Interviewer: The target is an archaeal VapC family toxin from a type II toxin-antitoxin system: MKAVMVDTDFLIDVERGKASLPKAQLFLSWISLYEFLRGRKDFLIAKEKLEKVFIILLPSNEVLRKSVEIYRDLRSRGELIEERDLLVGATAISFGLPLLTKNRSHYERLTRYGLVLQDWRLPTS

The starting binder is a nanobody: QVQLVETGGGLVQAGGSLRLSCVASGGISSINMMGWFRQAPGKERDFVAGIQWSDGSTYYQDSVKGRFTISRDNAKNTVYLQMNSLKPEDTAVYYCKATVLTRGRYIQSYDVWGRGTLVTVSS

Co-folded model of the target and the binder:
Amino acid sequence: MKAVMVDTDFLIDVERGKASLPKAQLFLSWISLYEFLRGRKDFLIAKEKLEKVFIILLPSNEVLRKSVEIYRDLRSRGELIEERDLLVGATAISFGLPLLTKNRSHYERLTRYGLVLQDWRLPTS
Amino acid sequence: QVQLVETGGGLVQAGGSLRLSCVASGGISSINMMGWFRQAPGKERDFVAGIQWSDGSTYYQDSVKGRFTISRDNAKNTVYLQMNSLKPEDTAVYYCKATVLTRGRYIQSYDVWGRGTLVTVSS
Repeated sequence: MKAVMVDTDFLIDVERGKASLPKAQLFLSWISLYEFLRGRKDFLIAKEKLEKVFIILLPSNEVLRKSVEIYRDLRSRGELIEERDLLVGATAISFGLPLLTKNRSHYERLTRYGLVLQDWRLPTS
Repeated sequence: QVQLVETGGGLVQAGGSLRLSCVASGGISSINMMGWFRQAPGKERDFVAGIQWSDGSTYYQDSVKGRFTISRDNAKNTVYLQMNSLKPEDTAVYYCKATVLTRGRYIQSYDVWGRGTLVTVSS
């Protein structure tokens, strides 16, 4: 079965009925979970619902190391990206998961470090 | 605890071929990705090739694309690196790596490394 990490922007579109979750094993970074929950009065209920569908990726030592390595390389190239995008991308790289996002252009600079951007043509459930 | 054992290293002339094997044991259901890294004398350990366990997707460093092929045999819990058209700059200790995921609703990752196998490519 295909495994994919879903970014916050895609998850919001699913909630709004603008997209459907693919038929895959679904993962969500801790960062995306926080971003999705932080503006909601019902955040505990929403968290519980997401936990039934997604496996949550914790910020491991490997995520930290990868994030710092990528940051330093991008800085040396004058190609810095938003820190949240760097951390989300580094999470996907560290866990070996393709990333499903609406904002593919935000992550293109990370593909040289092993980030795989998921093709939108996956079957939906 | 996942354990990795590499075999297949040796001495080969430029233009030759070699096949590395990495056998995984223990906790193998927790492996998400396996791959190969190499370390030449005086250099950092570099990514060579990787294979995603869930769907078999493969990834290669640019310098080895078209020359190296990573594959797996699920029945034997083994990952292979077929190395063709070898060059002297491919000389290195080759390490097998597994990315292992913890179980549960909230998970972390960690790496397991093999002991390494020496590949020497002579002119």

With each chain numbered sequentially, where do they meet?

Designer: The binder's CDR3 loop runs along the target strand around Ile56 and covers target Phe95. CDR1 meets target Phe95 and Gly96, while CDR2 reaches target Lys2 and Val116. All structures and binding changes here are computed predictions, not observations.

Interviewer: What does serine in place of Gly104 do in CDR3?

Designer: It is predicted to weaken binding, so the starting design remains the current lead. Glycine only grazes target Ile55, and the mutant cannot be placed reliably, so contacts don't explain the loss.

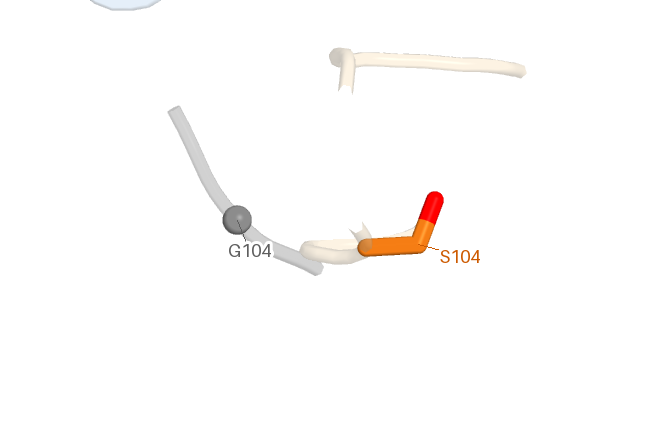
Serine in place of Gly104, overlaid on the earlier pose, with the old residue gray, the new orange and no target residue (blue in close-ups) near enough to draw. The close-ups each come from a single predicted structure, whose polar contacts are dashed; the discussion ignores those that don't recur across predictions.

Interviewer: And alanine in place of Ser109, in the same loop?

Designer: Predicted binding is about the same, and serine stays. It rests against target Phe95. Alanine removes its hydroxyl, which may matter little in this design, though the mutant's pose is uncertain.

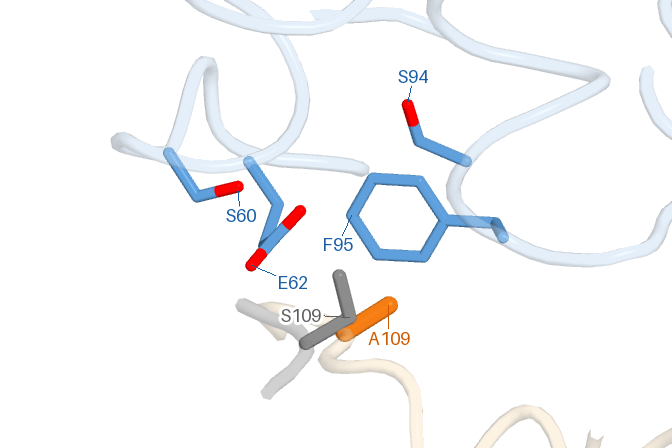
Alanine in place of Ser109, with target Ser60, Glu62, Ser94 and Phe95.

Interviewer: What about lysine in place of Asn32, in CDR1?

Designer: That is predicted to weaken binding. Asparagine hydrogen-bonds to the backbone of target Phe95. A long, charged lysine may be a poor substitute for that short amide, but its contacts are unresolved.

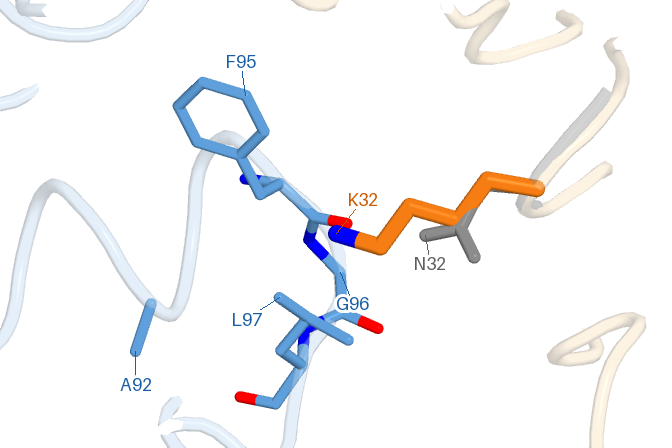
Lysine in place of Asn32, overlaid on the earlier pose near target Phe95 and Gly96.

Interviewer: How does glutamate in place of Gln108 fare in CDR3?

Designer: It is predicted to strengthen binding greatly, and this mutant becomes the current lead. Glutamine lay against target Leu58 and Ser60, whereas glutamate just brushes target Phe95. Binder Arg105 loses its contacts with target Glu51 and Ile56, but the framework gains others: Phe37 meets target Tyr113, Phe47 lies against target Arg112, and Asp46 forms a salt bridge with that arginine. The benefit probably comes from this shift toward the framework more than from glutamate's own contact.

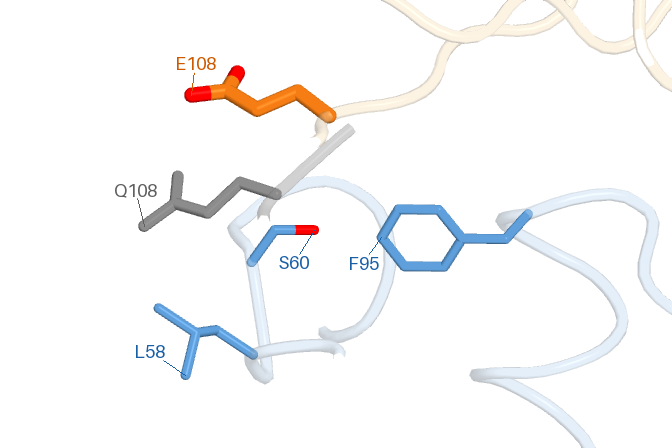
Glutamate in place of Gln108, with target Leu58, Ser60 and Phe95.

Interviewer: What follows from leucine in place of Gln52, in CDR2?

Designer: Binding is predicted to weaken sharply. In the current lead, glutamine sits against target Ala3 and Pro98 and hydrogen-bonds to the Ala3 backbone. Leucine's side chain cannot make that bond, which may be costly when nothing replaces it. No dependable pose emerges.

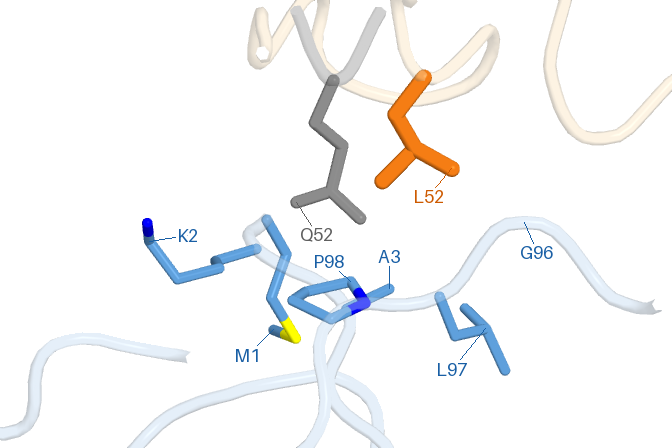
Leucine in place of Gln52, with target Lys2, Ala3 and Pro98.

Interviewer: And serine in place of Gly104, on this lead?

Designer: Here it is predicted to weaken binding greatly. Glycine has no stable target contact, and the mutant's placement is unclear. The loop may need glycine's flexibility, though that is only an inference.

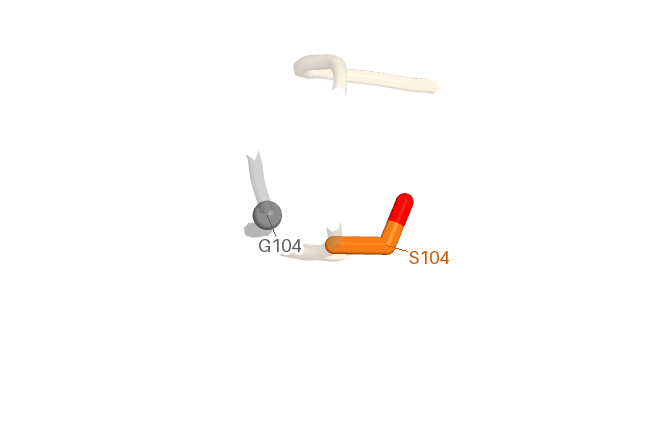
Serine in place of Gly104, overlaid on the earlier pose, with no target residue near enough to draw.

Interviewer: Suppose a mutant combines leucine in place of Tyr59, tyrosine in place of Lys97, methionine in place of Leu101 and tyrosine in place of Ile107?

Designer: The set is predicted to weaken binding severely. In CDR2, Tyr59 covers target Pro98 and Val116 and hydrogen-bonds to target Gln118. In CDR3, Leu101 and Ile107 both touch target Phe95, while Lys97 sits near the like-charged target Lys66. Disturbed packing may outweigh any relief of repulsion, but without a trustworthy pose or separate mutants, no one mutation takes the blame.

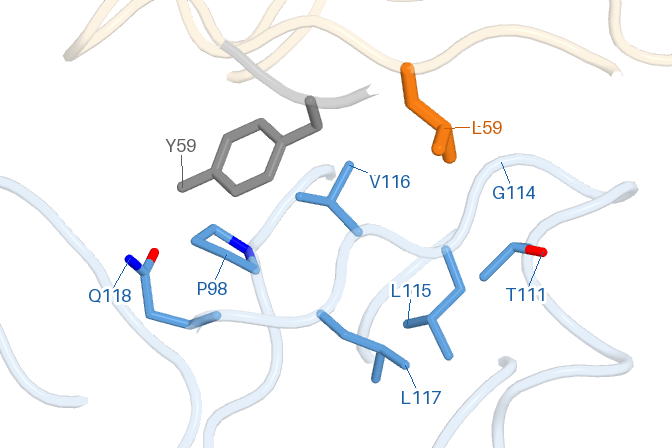
Leucine in place of Tyr59, with target Pro98, Val116 and Gln118.

Interviewer: What of tyrosine in place of Asp55, methionine in place of Ser57, proline in place of Lys97 and valine in place of Ile107?

Designer: Together they are predicted to weaken binding greatly. CDR2 gives up side chains that hold target Lys2, Asp55 by a salt bridge and Ser57 by a hydrogen bond. Valine offers less bulk to target Ile55 and Phe95, and proline could distort the base of CDR3. Any of these might contribute, as the new contacts are unknown.

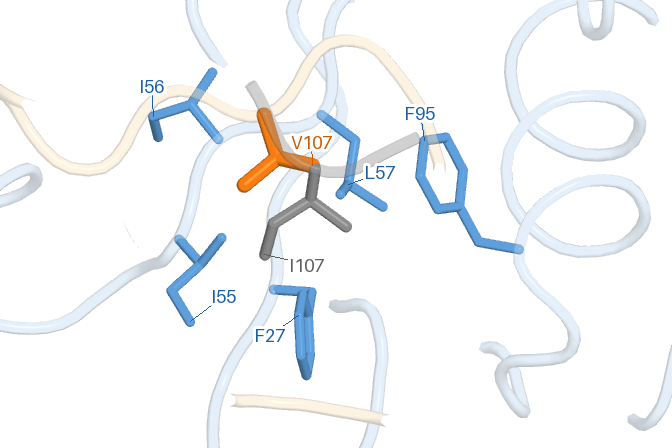
Valine in place of Ile107, with target Phe27, Ile55, Leu57 and Phe95.

Interviewer: And aspartate in place of Tyr59?

Designer: Predicted binding is far weaker, with no reliable pose. A small, charged side chain seems ill suited to replacing a ring over the nonpolar target residues Pro98 and Val116.

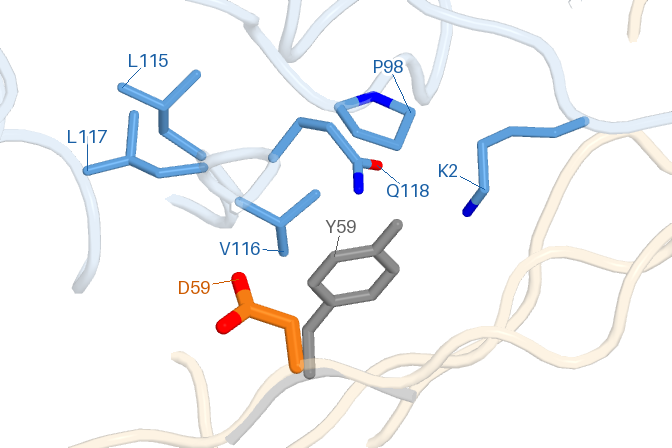
Aspartate in place of Tyr59, overlaid on the earlier pose near target Pro98, Val116 and Gln118.

Interviewer: How about isoleucine in place of Met34, arginine in place of Gln52, isoleucine in place of Thr102 and asparagine in place of Tyr106?

Designer: This mutant is predicted to weaken binding sharply. Met34 in CDR1 and Thr102 in CDR3 make no lasting target contact, while Tyr106 leans on target Leu58. Arginine may fit poorly where glutamine bonds to target Ala3, but the pose is uncertain and the effects cannot be separated.

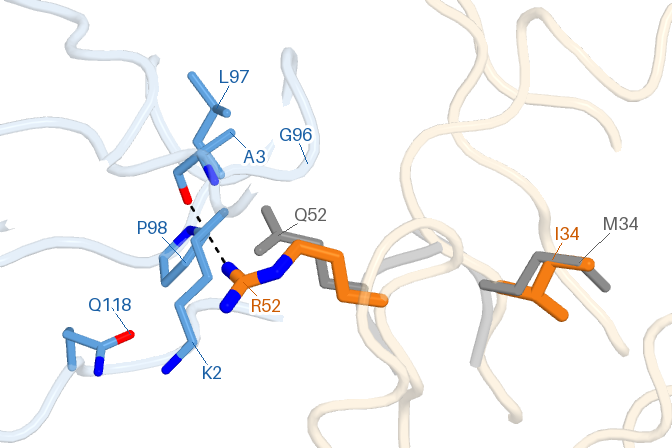
Arginine in place of Gln52 and isoleucine in place of Met34, with target Ala3, Gly96 and Pro98.

Interviewer: Take isoleucine in place of Gln52, glutamate in place of Ser57, histidine in place of Tyr59 and leucine in place of Thr99. What happens?

Designer: Binding is predicted to weaken greatly. The CDR2 mutations alter the partners of target Lys2, Ala3, Pro98 and Val116, while Thr99 in CDR3 had fitted against target Phe95 and Gly96. The mutant has no clear placement, so the cause remains open.

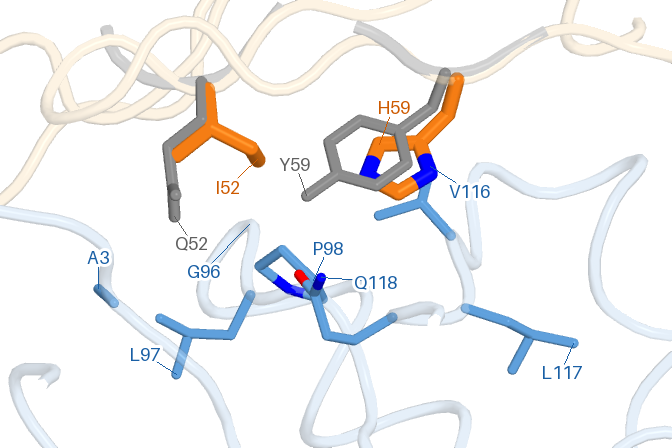
Isoleucine in place of Gln52 and histidine in place of Tyr59, overlaid on the earlier pose near target Ala3, Pro98 and Val116.

Interviewer: What does asparagine in place of Ser109 do?

Designer: It is predicted to weaken binding severely. In the current lead, serine touches target Phe95 and also hydrogen-bonds to the backbone of target Ser94. The larger amide may crowd that spot, though its position is unresolved.

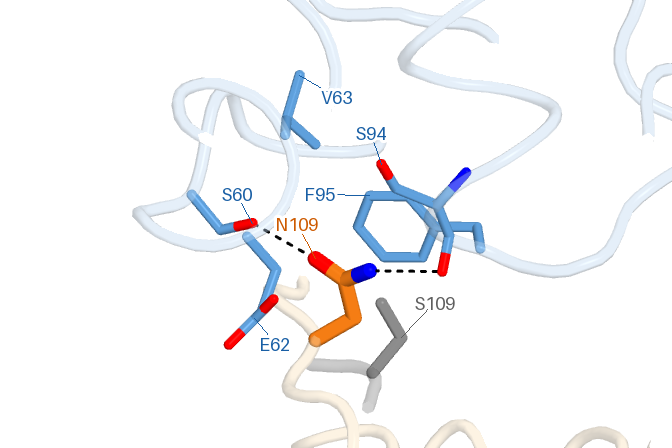
Asparagine in place of Ser109, with target Glu62, Ser94 and Phe95.

Interviewer: And phenylalanine in place of Gln52?

Designer: Predicted binding falls steeply. No pose is convincing, but the ring cannot supply glutamine's hydrogen bond to target Ala3, which is a plausible cost.

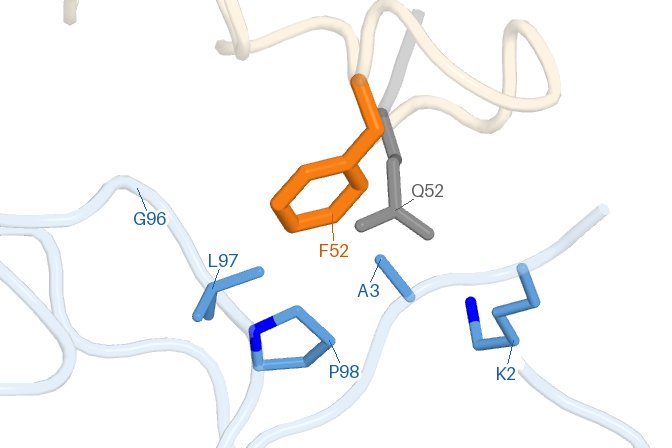
Phenylalanine in place of Gln52, with target Ala3, Gly96 and Pro98.

Interviewer: What about asparagine in place of Tyr106 by itself?

Designer: That is predicted to strengthen binding, and the current lead now carries Asn106 with Glu108. Both tyrosine and asparagine rest on target Leu58, so the contacts don't explain the gain. The mutation appeared earlier in a losing combination, showing how a group can hide a useful change.

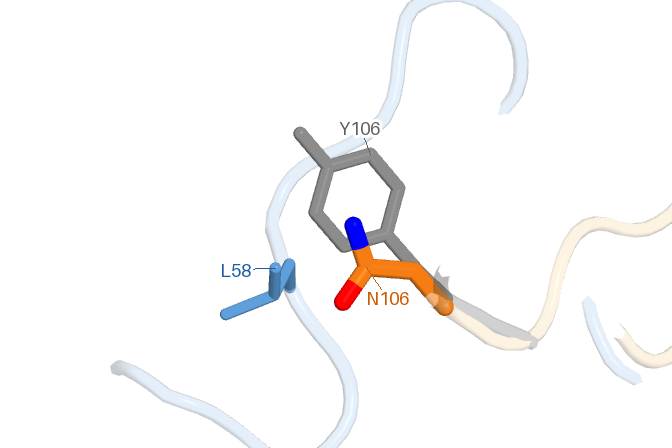
Asparagine in place of Tyr106, with target Leu58.

Interviewer: How does phenylalanine in place of Gln52 fare with Asn106 present?

Designer: It is again predicted to weaken binding greatly. The ring lies against target Gly96, Leu97, Pro98 and Val116, but the bond to target Ala3 is gone. Binder Gln61 gains a hydrogen bond to the backbone of target Thr111, while binder Met33, Phe37 and Phe47 lose touch with target Pro98, Gly114 and Val116, respectively. The ring seems to gain its packing at its neighbours' expense.

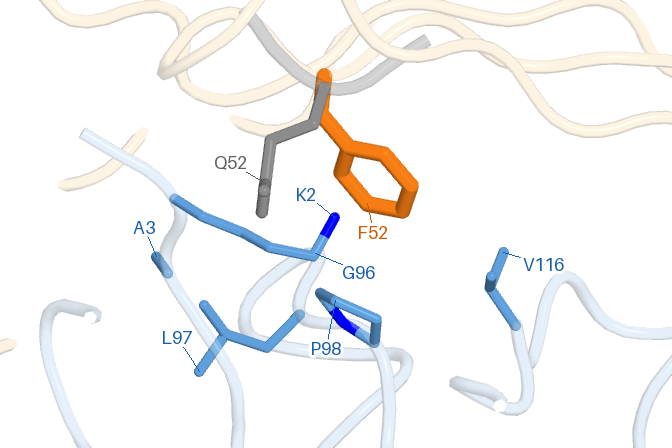
Phenylalanine in place of Gln52, with target Gly96, Leu97, Pro98 and Val116.

Interviewer: And phenylalanine in place of Met33, leucine in place of Gln52, aspartate in place of Gly56 and arginine in place of Glu108?

Designer: The combination is predicted to strengthen binding and becomes the current lead. In CDR1, Phe33 keeps methionine's contact with target Gly96 and trades target Pro98 for Val116. Leu52 sits against target Lys2 and Pro98. Position 56 still has no stable contact, Arg108 skims target Phe95 as glutamate did, and binder Ile107 leaves target Ile55.

Binder Ser54 now hydrogen-bonds to the backbone of target Ala3 and touches target Lys2, which also gains a hydrogen bond from binder Tyr59. Ser54 taking over glutamine's bond may explain why leucine is tolerated here, though no single mutation can be credited.

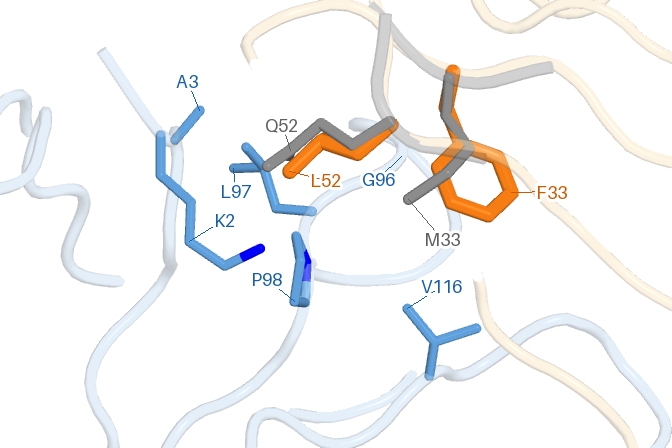
Leucine in place of Gln52 and phenylalanine in place of Met33, with target Lys2, Ala3, Gly96, Pro98 and Val116.

Interviewer: Which design is best overall?

Designer: That one, carrying Phe33, Leu52, Asp56, Asn106 and Arg108. Its interface is confidently modelled, and its predicted binding is far stronger than the starting design's: QVQLVETGGGLVQAGGSLRLSCVASGGISSINFMGWFRQAPGKERDFVAGILWSDDSTYYQDSVKGRFTISRDNAKNTVYLQMNSLKPEDTAVYYCKATVLTRGRNIRSYDVWGRGTLVTVSS

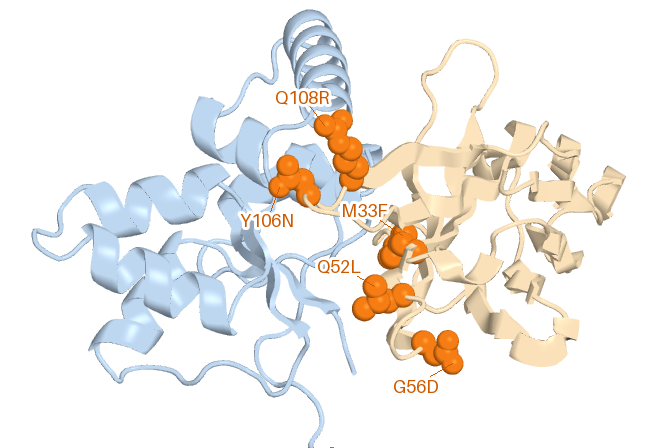
The whole final complex, with the target pale blue, the binder pale orange and side chains that differ from the start as orange spheres.

Interviewer: So what does this target want from a binder?

Designer: The predictions favor nonpolar cover for target Phe95 from Leu101 and Ile107, with a small residue at binder position 109. They favor aromatic rings over the target's Pro98 and its stretch from Arg112 to Val116, supplied by Tyr59, Phe37 and Phe47. Around these, acidic Asp55 and Asp46 pair with target Lys2 and Arg112, and polar Asn32 and either Gln52 or Ser54 bond to the target's backbone. Binder position 106 needs no ring, and position 108 appears in improved designs with either charge.

On the binder, the predictions argue against serine at 104, lysine at 32, asparagine at 109, aspartate at 59, and replacing Gln52 without another partner for the backbone of target Ala3.